Designing a nanobody against a Pasteurellaceae plasmid stabilisation system protein

The starting design is a 113-residue nanobody that lies across a helical face of the target and reaches a neighbouring strand. The target is a plasmid stabilisation system protein from Pasteurellaceae, or possibly one domain of it.

Target sequence: MPKSWELSLTARSNVIEILQSVEDYTGHWLSAVSLWEQLQNKLDLIAFMPTIGRRREDGTLETFCRNYRIVYEIHLEKVYIITIIHSRRLYPRPS

Starting nanobody: DVQLQASGGGSVQAGGSLRLSCVASQNVGEILDEGWYRQVPGSQRERVALILGDKIKDAGSVEGRFTISRDNAKNSIYLQMNNLKPEDSAVYYCRALHGAVYWGQGTQVTVSS

A model of the two together, with the target as the first chain:
């Protein structure tokens, strides 16, 4: 079973956008830090128990942390995080 | 793969200072998250300082006594610890995230009364 996770370039960009949006909305960077901690705790859980997610039609897995959808794949040595997006946004995004 | 090397720990009297260093084995590009964590046996690791993106340099988490800094030319981060107290005794770990998480091996800090 994988014991680590890795963010795709897309997921890394998603995190940056989410944290910036939280700071912009709240006026408090520490609120963004708190959210990032919660997200990482969930990512650690996904790496520990990759089967907690629900399977999507495209074969990837998804689970949620607060109002954020985490889409991932189970790879041989790691869980690969494809995207992290607010649950009210469309996914996959229109091309 | 990136290896992180933590150093600078040691024994110090209460009220003293130490500076920890964490050197990455190679430039990993844009780093999302860098930080220092500490752990005493039997407890979970606790974050004591964080740089997130390029906007947070110091979370002020230890009563303002610890300051994190980065030297990109040396692929290093530092933790300046001032006015140390016996309860600060722990193993200190550096951590970096670009896409995957990397941990240093830890460096022991021991603060005597």
């Amino acid at each position: 079973m994988p014991k680590s996770w890795e963010l795709s370039l897309t997921a890394r960009s998603n995190v940056i956008e989410i944290l910036q949006s939280v700071e912009d909305y709240t006026g408090h960077w520490l609120s963004a830090v708190s959210l990032w901690e919660q997200l990482q705790n969930k990512l650690d859980l996904i790496a520990f128990m990759p089967t907690i997610g629900r399977r999507r039609e495209d074969g990837t897995l998804e689970t949620f942390c607060r109002n954020y959808r985490i889409v991932y794949e189970i790879h041989l040595e790691k869980v690969y995080i494809i995207t992290i997006i607010h649950s009210r946004r469309l996914y996959p995004r229109p091309s | 793969d990136v290896q992180l090397q933590a150093s600078g720990g040691g024994s110090v009297q209460a009220g003293g200072s130490l500076r920890l260093s964490c050197v990455a084995s190679q430039n990993v590009g844009e780093i999302l998250d860098e930080g220092w964590y500490r752990q005493v046996p039997g407890s979970q690791r606790e974050r004591v300082a964080l740089i997130l993106g390029d906007k947070i340099k110091d979370a002020g988490s230890v009563e303002g006594r610890f300051t994190i800094s980065r030297d990109n030319a040396k692929n290093s981060i530092y933790l300046q610890m001032n006015n140390l107290k016996p309860e600060d005794s722990a193993v200190y770990y550096c951590r970096a995230l670009h896409g995957a998480v990397y941990w240093g091996q830890g460096t022991q800090v021991t603060v005597s009364s």

Every structure and outcome here is computed, and none is measured. Numbering runs sequentially along each chain rather than following an antibody scheme.

The binder's CDR1 meets target R12, V15 and W36, while CDR2 covers a largely hydrophobic patch of target L19, W29, V33 and W36. CDR3 runs along the target strand from W5 to L7, and framework R47 forms a salt bridge with target E37. Each round edits the current lead, the best design so far, beginning with this one.

1. Q: Binder G53, in CDR2, has no steady contact with the target. Does G53L damage binding? A: It doesn't; predicted binding improves, and this becomes the current lead. L53 rests against target I16, L19 and W29, and binder H98 gains packing against target R12. The leucine probably covers greasy surface that glycine, having no side chain, leaves exposed.

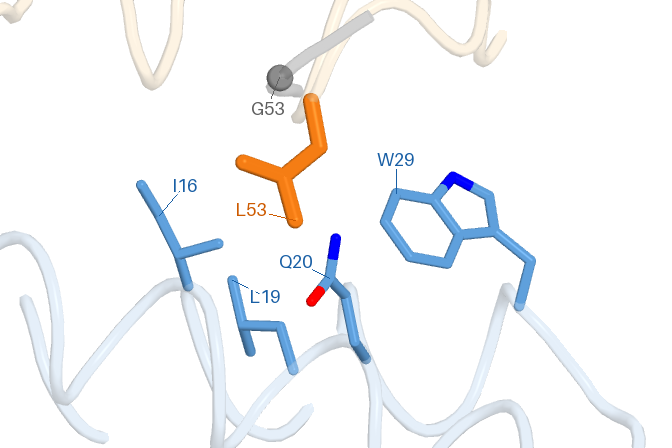
G53L beside target I16, L19, Q20 and W29, with the old side chain gray, the new one orange and the target's residues blue. Only one of the repeated predictions is pictured each time, with dashes for its possible hydrogen bonds; the text follows the consensus of the predictions, so the two can differ.

2. Q: Binder V101, in CDR3, leans on target W5. Does V101Y improve, impair or maintain binding? A: It likely maintains it, so the current lead stays. Y101 keeps W5 and adds target S4, while binder H98 loses its packing against target R12. The larger ring seems to offer no net advantage.

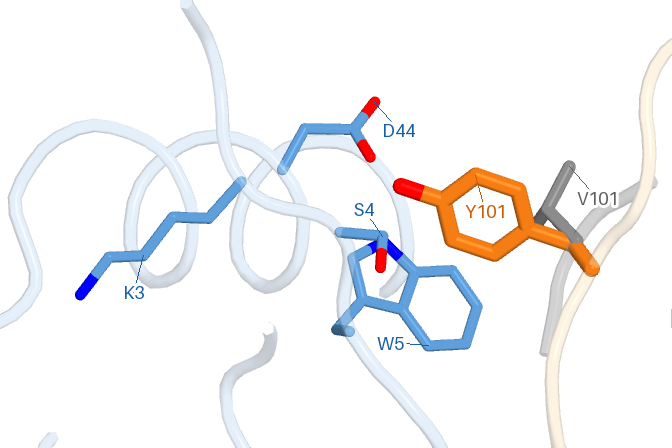
V101Y with target K3, S4, W5 and D44.

3. Q: In the binder, CDR1's L32 touches target V15 and W36, and CDR2's L52 touches target L19, W29, V33 and W36. Should we expect L32V/L52Q to leave binding intact, or change it? A: Change it, for the worse, by prediction, so both edits are dropped. V32 keeps only W36, and Q52 only L19 and V33. Nearby contacts shift too: binder K57 gains target E23 and W29, while binder E30 loses a salt bridge to target R12. A polar amide may suit the hydrophobic patch poorly, but the two edits cannot be separated.

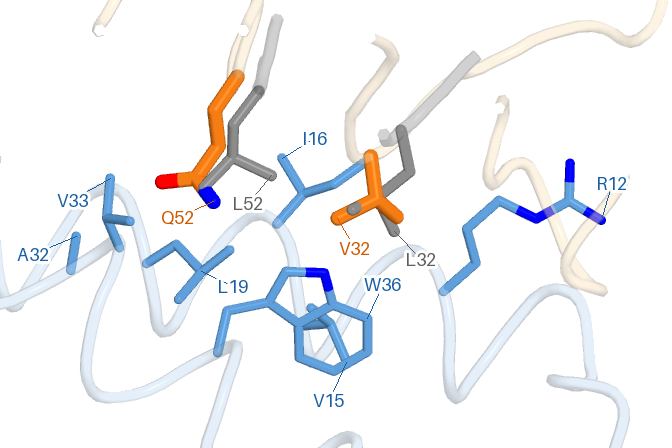
L32V/L52Q among target R12, V15, I16, L19, A32, V33 and W36.

4. Q: In CDR3, binder L97 sits against target W5 and W36, and G99 makes a backbone hydrogen bond with target L7. Is there any binding benefit from L97F/G99Y? A: None. The pair is a predicted liability and is discarded. F97 adds target L7, and Y99 keeps the backbone bond while reaching target S8, L9 and R12. However, binder H98, A100 and V101 lose their packing against the target. Two bulkier residues together may displace the rest of the loop.

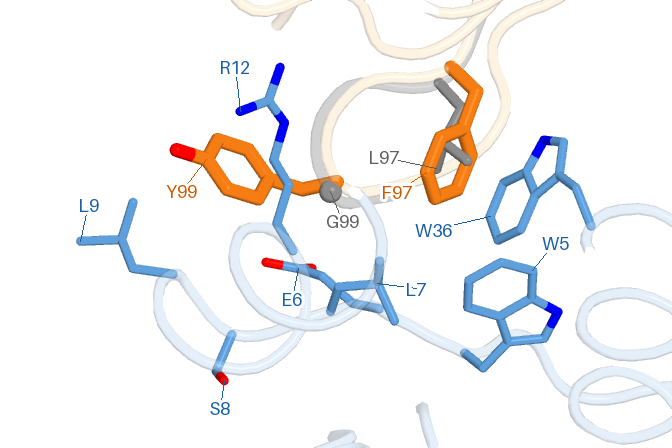
L97F/G99Y with target W5, E6, L7, S8, L9, R12 and W36.

5. Q: Binder L52 occupies the hydrophobic patch, and H98, in CDR3, lies against target R12 and hydrogen-bonds to it through the backbone. Does L52D/H98Y damage binding? A: It does; predicted binding suffers badly, and the current lead stands. The variant finds no reliable placement, so its contacts are unknown. Burying a charge among hydrophobic side chains is costly, which makes D52 the natural suspect, though this round alone cannot settle it.

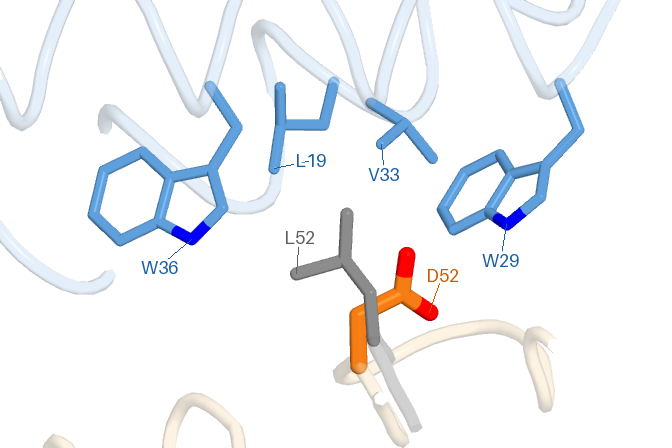
L52D, laid onto the earlier design's pose, with target L19, W29, V33 and W36.

6. Q: In the current lead, CDR2's K55 forms a salt bridge with target E23 and lies along target W29. Will K55R improve, impair or maintain binding? A: It likely maintains it, and K55 stays. R55 makes both contacts, and binder D33 gains a hydrogen bond to target Q40. Either long, positive side chain appears able to span the ring and reach the acid.

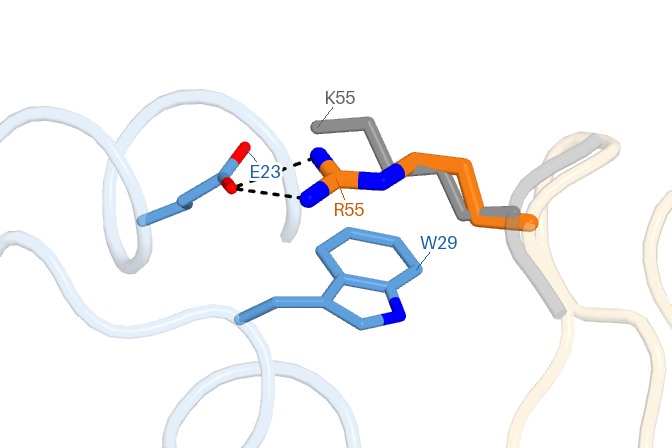
K55R with target E23 and W29.

7. Q: Binder H98 still has its packing and backbone bond with target R12. Should H98Y alone leave binding intact, or change it? A: Leave it intact, as modelled, and the edit is not kept. Y98 loses the packing but retains the backbone bond, which needs no particular side chain. This points to L52D as the main trouble in round 5.

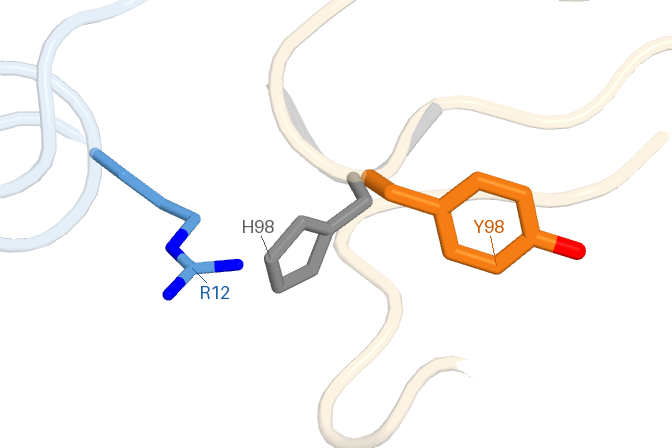
H98Y beside target R12.

8. Q: Binder L52 touches target L19, W29, V33 and W36, whereas its CDR2 neighbour D54 has no steady contact. Any binding benefit from L52V/D54N? A: None. It is a predicted liability, and neither edit is carried forward. V52 keeps only W29 and W36, N54 makes no lasting contact either, and binder D33 bonds to target Q40. The cost could lie in reduced packing, in an effect of N54 on the loop, or in their combination.

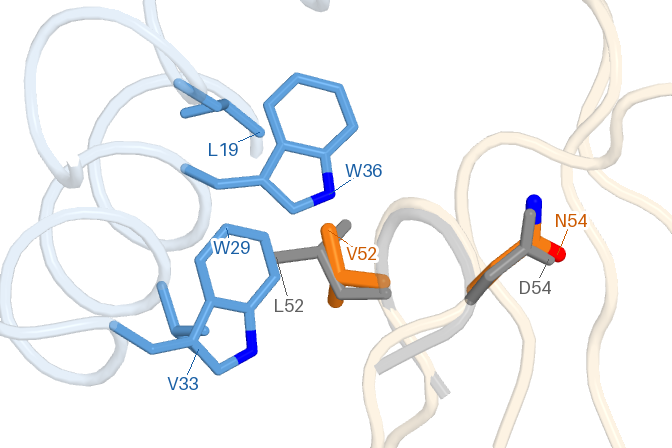
L52V/D54N with target L19, W29, V33 and W36.

9. Q: Binder K57, in CDR2, touches target L30, and G99 offers only its backbone bond to target L7. Does K57V/G99F damage binding? A: It doesn't; predicted binding improves, and both edits join G53L in the current lead. V57 settles against target V33. F99 keeps the backbone bond and lies across target L7, S8, L9 and R12, although binder E30 loses its salt bridge and H98 its packing with R12. Added hydrophobic contact plausibly explains the gain, but neither edit can claim it alone. Round 4's loss evidently does not rule out a ring at 99.

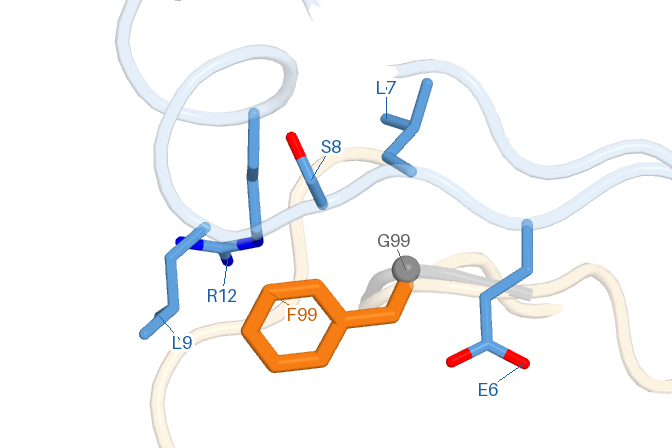
G99F with target E6, L7, S8, L9 and R12.

10. Q: Binder L52 sits in the hydrophobic patch, and R95, in CDR3, hydrogen-bonds to target Q40. Does L52P/R95I improve, impair or maintain binding? A: It likely impairs it severely, and the pair is dropped. No trustworthy pose emerges. Proline may distort CDR2, and isoleucine cannot supply arginine's side-chain hydrogen bond; either or both could be responsible.

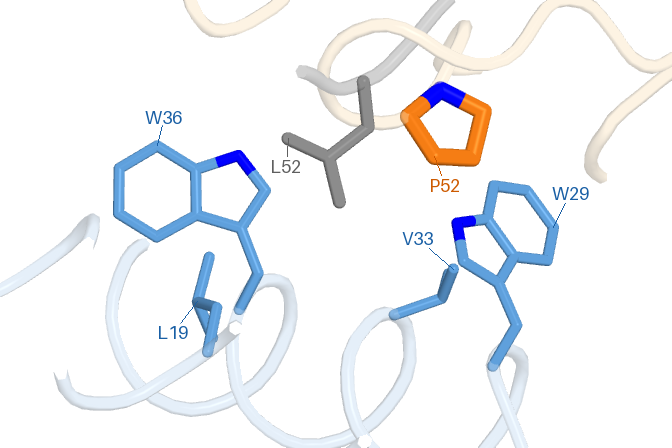
L52P with target L19, W29, V33 and W36.

11. Q: Binder L52 meets target L19, W29, V33 and W36, and V101 meets target W5. Should we expect L52I/V101I to leave binding intact, or change it? A: Leave it intact, by prediction, so the current lead is unchanged. I52 gives up only L19, and I101 still touches W5. Both swaps preserve branched hydrocarbon chemistry, which is probably why they are tolerated.

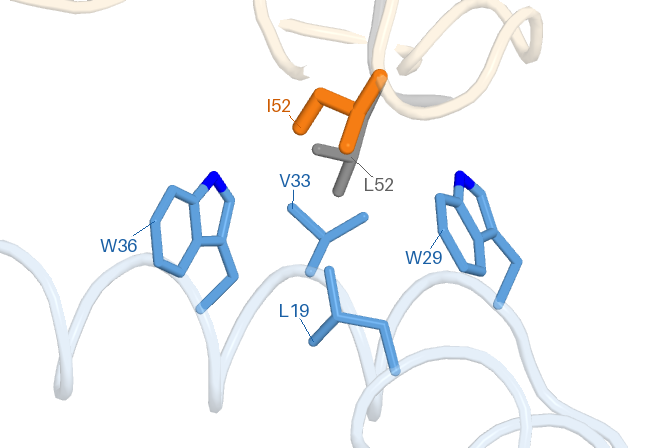
L52I with target L19, W29, V33 and W36.

12. Q: Binder I31, in CDR1, only grazes target R12, and A100, in CDR3, rests on target E6. Any binding benefit from I31D/A100P? A: None. It is a large predicted liability, and both edits are discarded. D31 still just brushes R12, and P100 loses E6. So small a change in contacts does not explain the drop. Proline might strain the backbone beside F99, or I31 might help support CDR1.

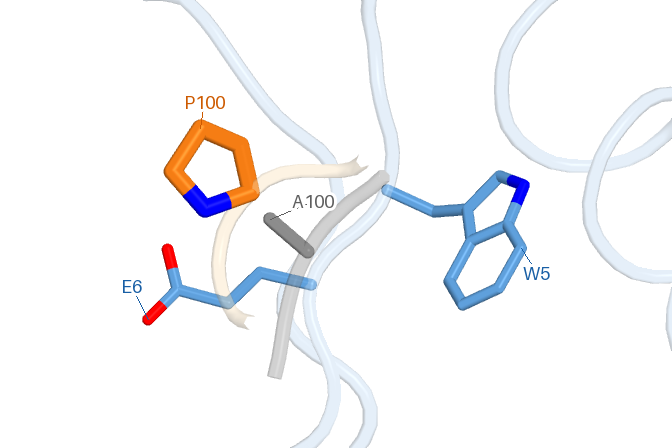
A100P with target W5 and E6.

13. Q: Binder H98 now hydrogen-bonds to target R12 through both backbone and side chain. Does H98Y damage binding in this setting? A: It doesn't; predicted binding is stable, and H98 stays. Y98 keeps only the backbone bond. As in round 7, the histidine's own contact seems dispensable.

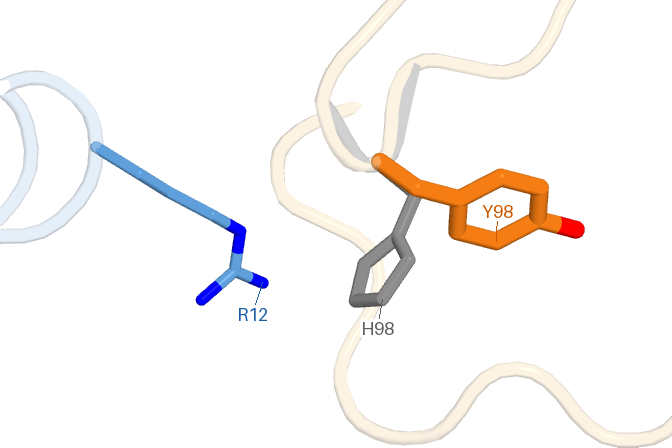
H98Y next to target R12.

14. Q: Binder L52 still touches target L19, W29, V33 and W36. Does L52V by itself improve, impair or maintain binding? A: It likely maintains it, and the edit is not adopted. V52 touches only W29, while binder D33 gains a bond to target Q40. A smaller hydrophobic residue apparently suffices here. That casts suspicion on D54N or the pairing in round 8, though the current lead has changed since then.

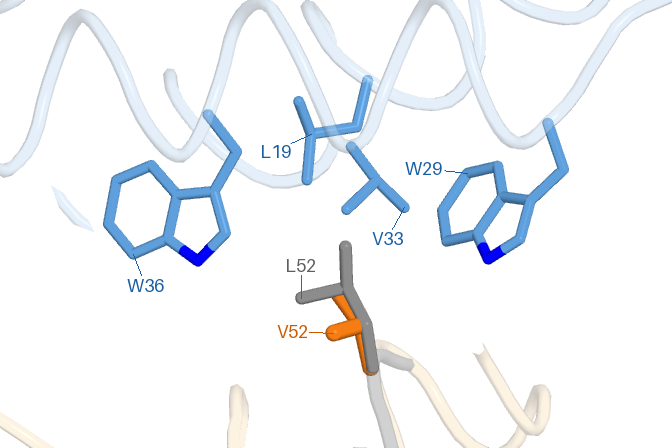
L52V with target L19, W29, V33 and W36.

15. Q: Binder L52 covers the hydrophobic patch, and F99 bonds to target L7 while lying across L7, S8, L9 and R12. Should L52D/F99E leave binding intact, or change it? A: Change it, much for the worse in the model, so the current lead stands. The variant has no dependable placement. This echoes round 5 and again implicates a charge at 52, leaving the effect of E99 unresolved.

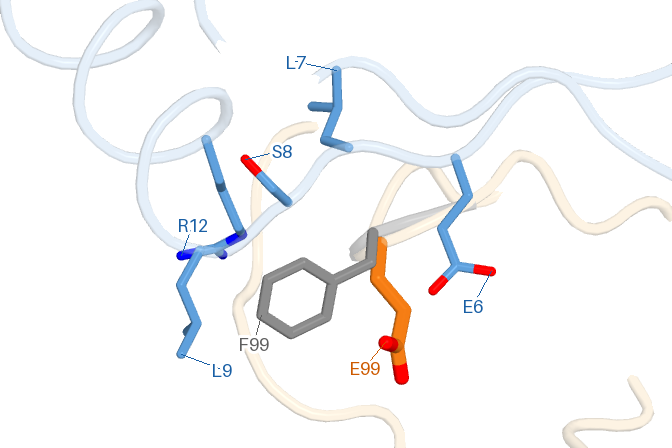
F99E, laid onto the earlier design's pose, with target E6, L7, S8, L9 and R12.

16. Q: Binder L32 touches target V15 and W36, and L52 touches target L19, W29, V33 and W36. Any binding benefit from L32D/L52I? A: No predicted benefit and no harm, so neither is kept. D32 trades its hydrophobic partners for packing and a salt bridge with target R12, and I52 again loses L19. Binder E30 and H98 lose their backbone bonds to R12, while D33 gains one from its side chain to target Q40. Unlike an acid at 52, this one finds a positive partner, which may offset the losses.

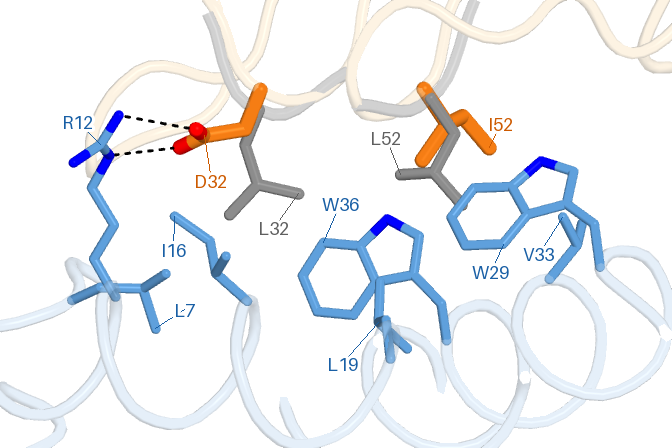
L32D/L52I among target L7, R12, I16, L19, W29, V33 and W36.

The best design overall comes from round 9 and carries G53L/K57V/G99F. Its modelled interface is confident, and its predicted binding is far better than the starting design's.

Final nanobody: DVQLQASGGGSVQAGGSLRLSCVASQNVGEILDEGWYRQVPGSQRERVALILLDKIVDAGSVEGRFTISRDNAKNSIYLQMNNLKPEDSAVYYCRALHFAVYWGQGTQVTVSS

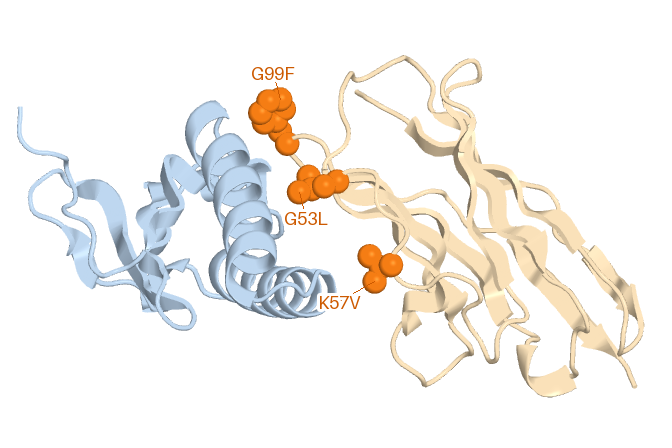
The whole final complex, with the target pale blue, the binder pale orange and the side chains that differ from the start as orange spheres.

What does this target want? The predictions favor hydrophobic cover from CDR2 over target I16, L19, W29, V33 and W36. Leucine at binder 53 is the only gain traced to a single edit, and 52 accepts leucine, isoleucine or, in the final design, valine. They also favor valine at 57 together with phenylalanine at 99, whose backbone bonds to target L7.

Around that core, binder 55 takes lysine or arginine opposite target E23, 98 takes histidine or tyrosine, and 101 accepts several hydrophobic or aromatic residues against target W5. Binder 32 can pack as leucine or, alongside I52, reach target R12 as aspartate. Binder D33, R47 and R95 keep polar links to target W36, E37 and Q40, though none is tested alone.

Above all, the predictions argue against aspartate at 52. They also disfavor the pairs containing proline at 52 or 100, as well as L32V/L52Q, L52V/D54N and L97F/G99Y, without showing which member is at fault.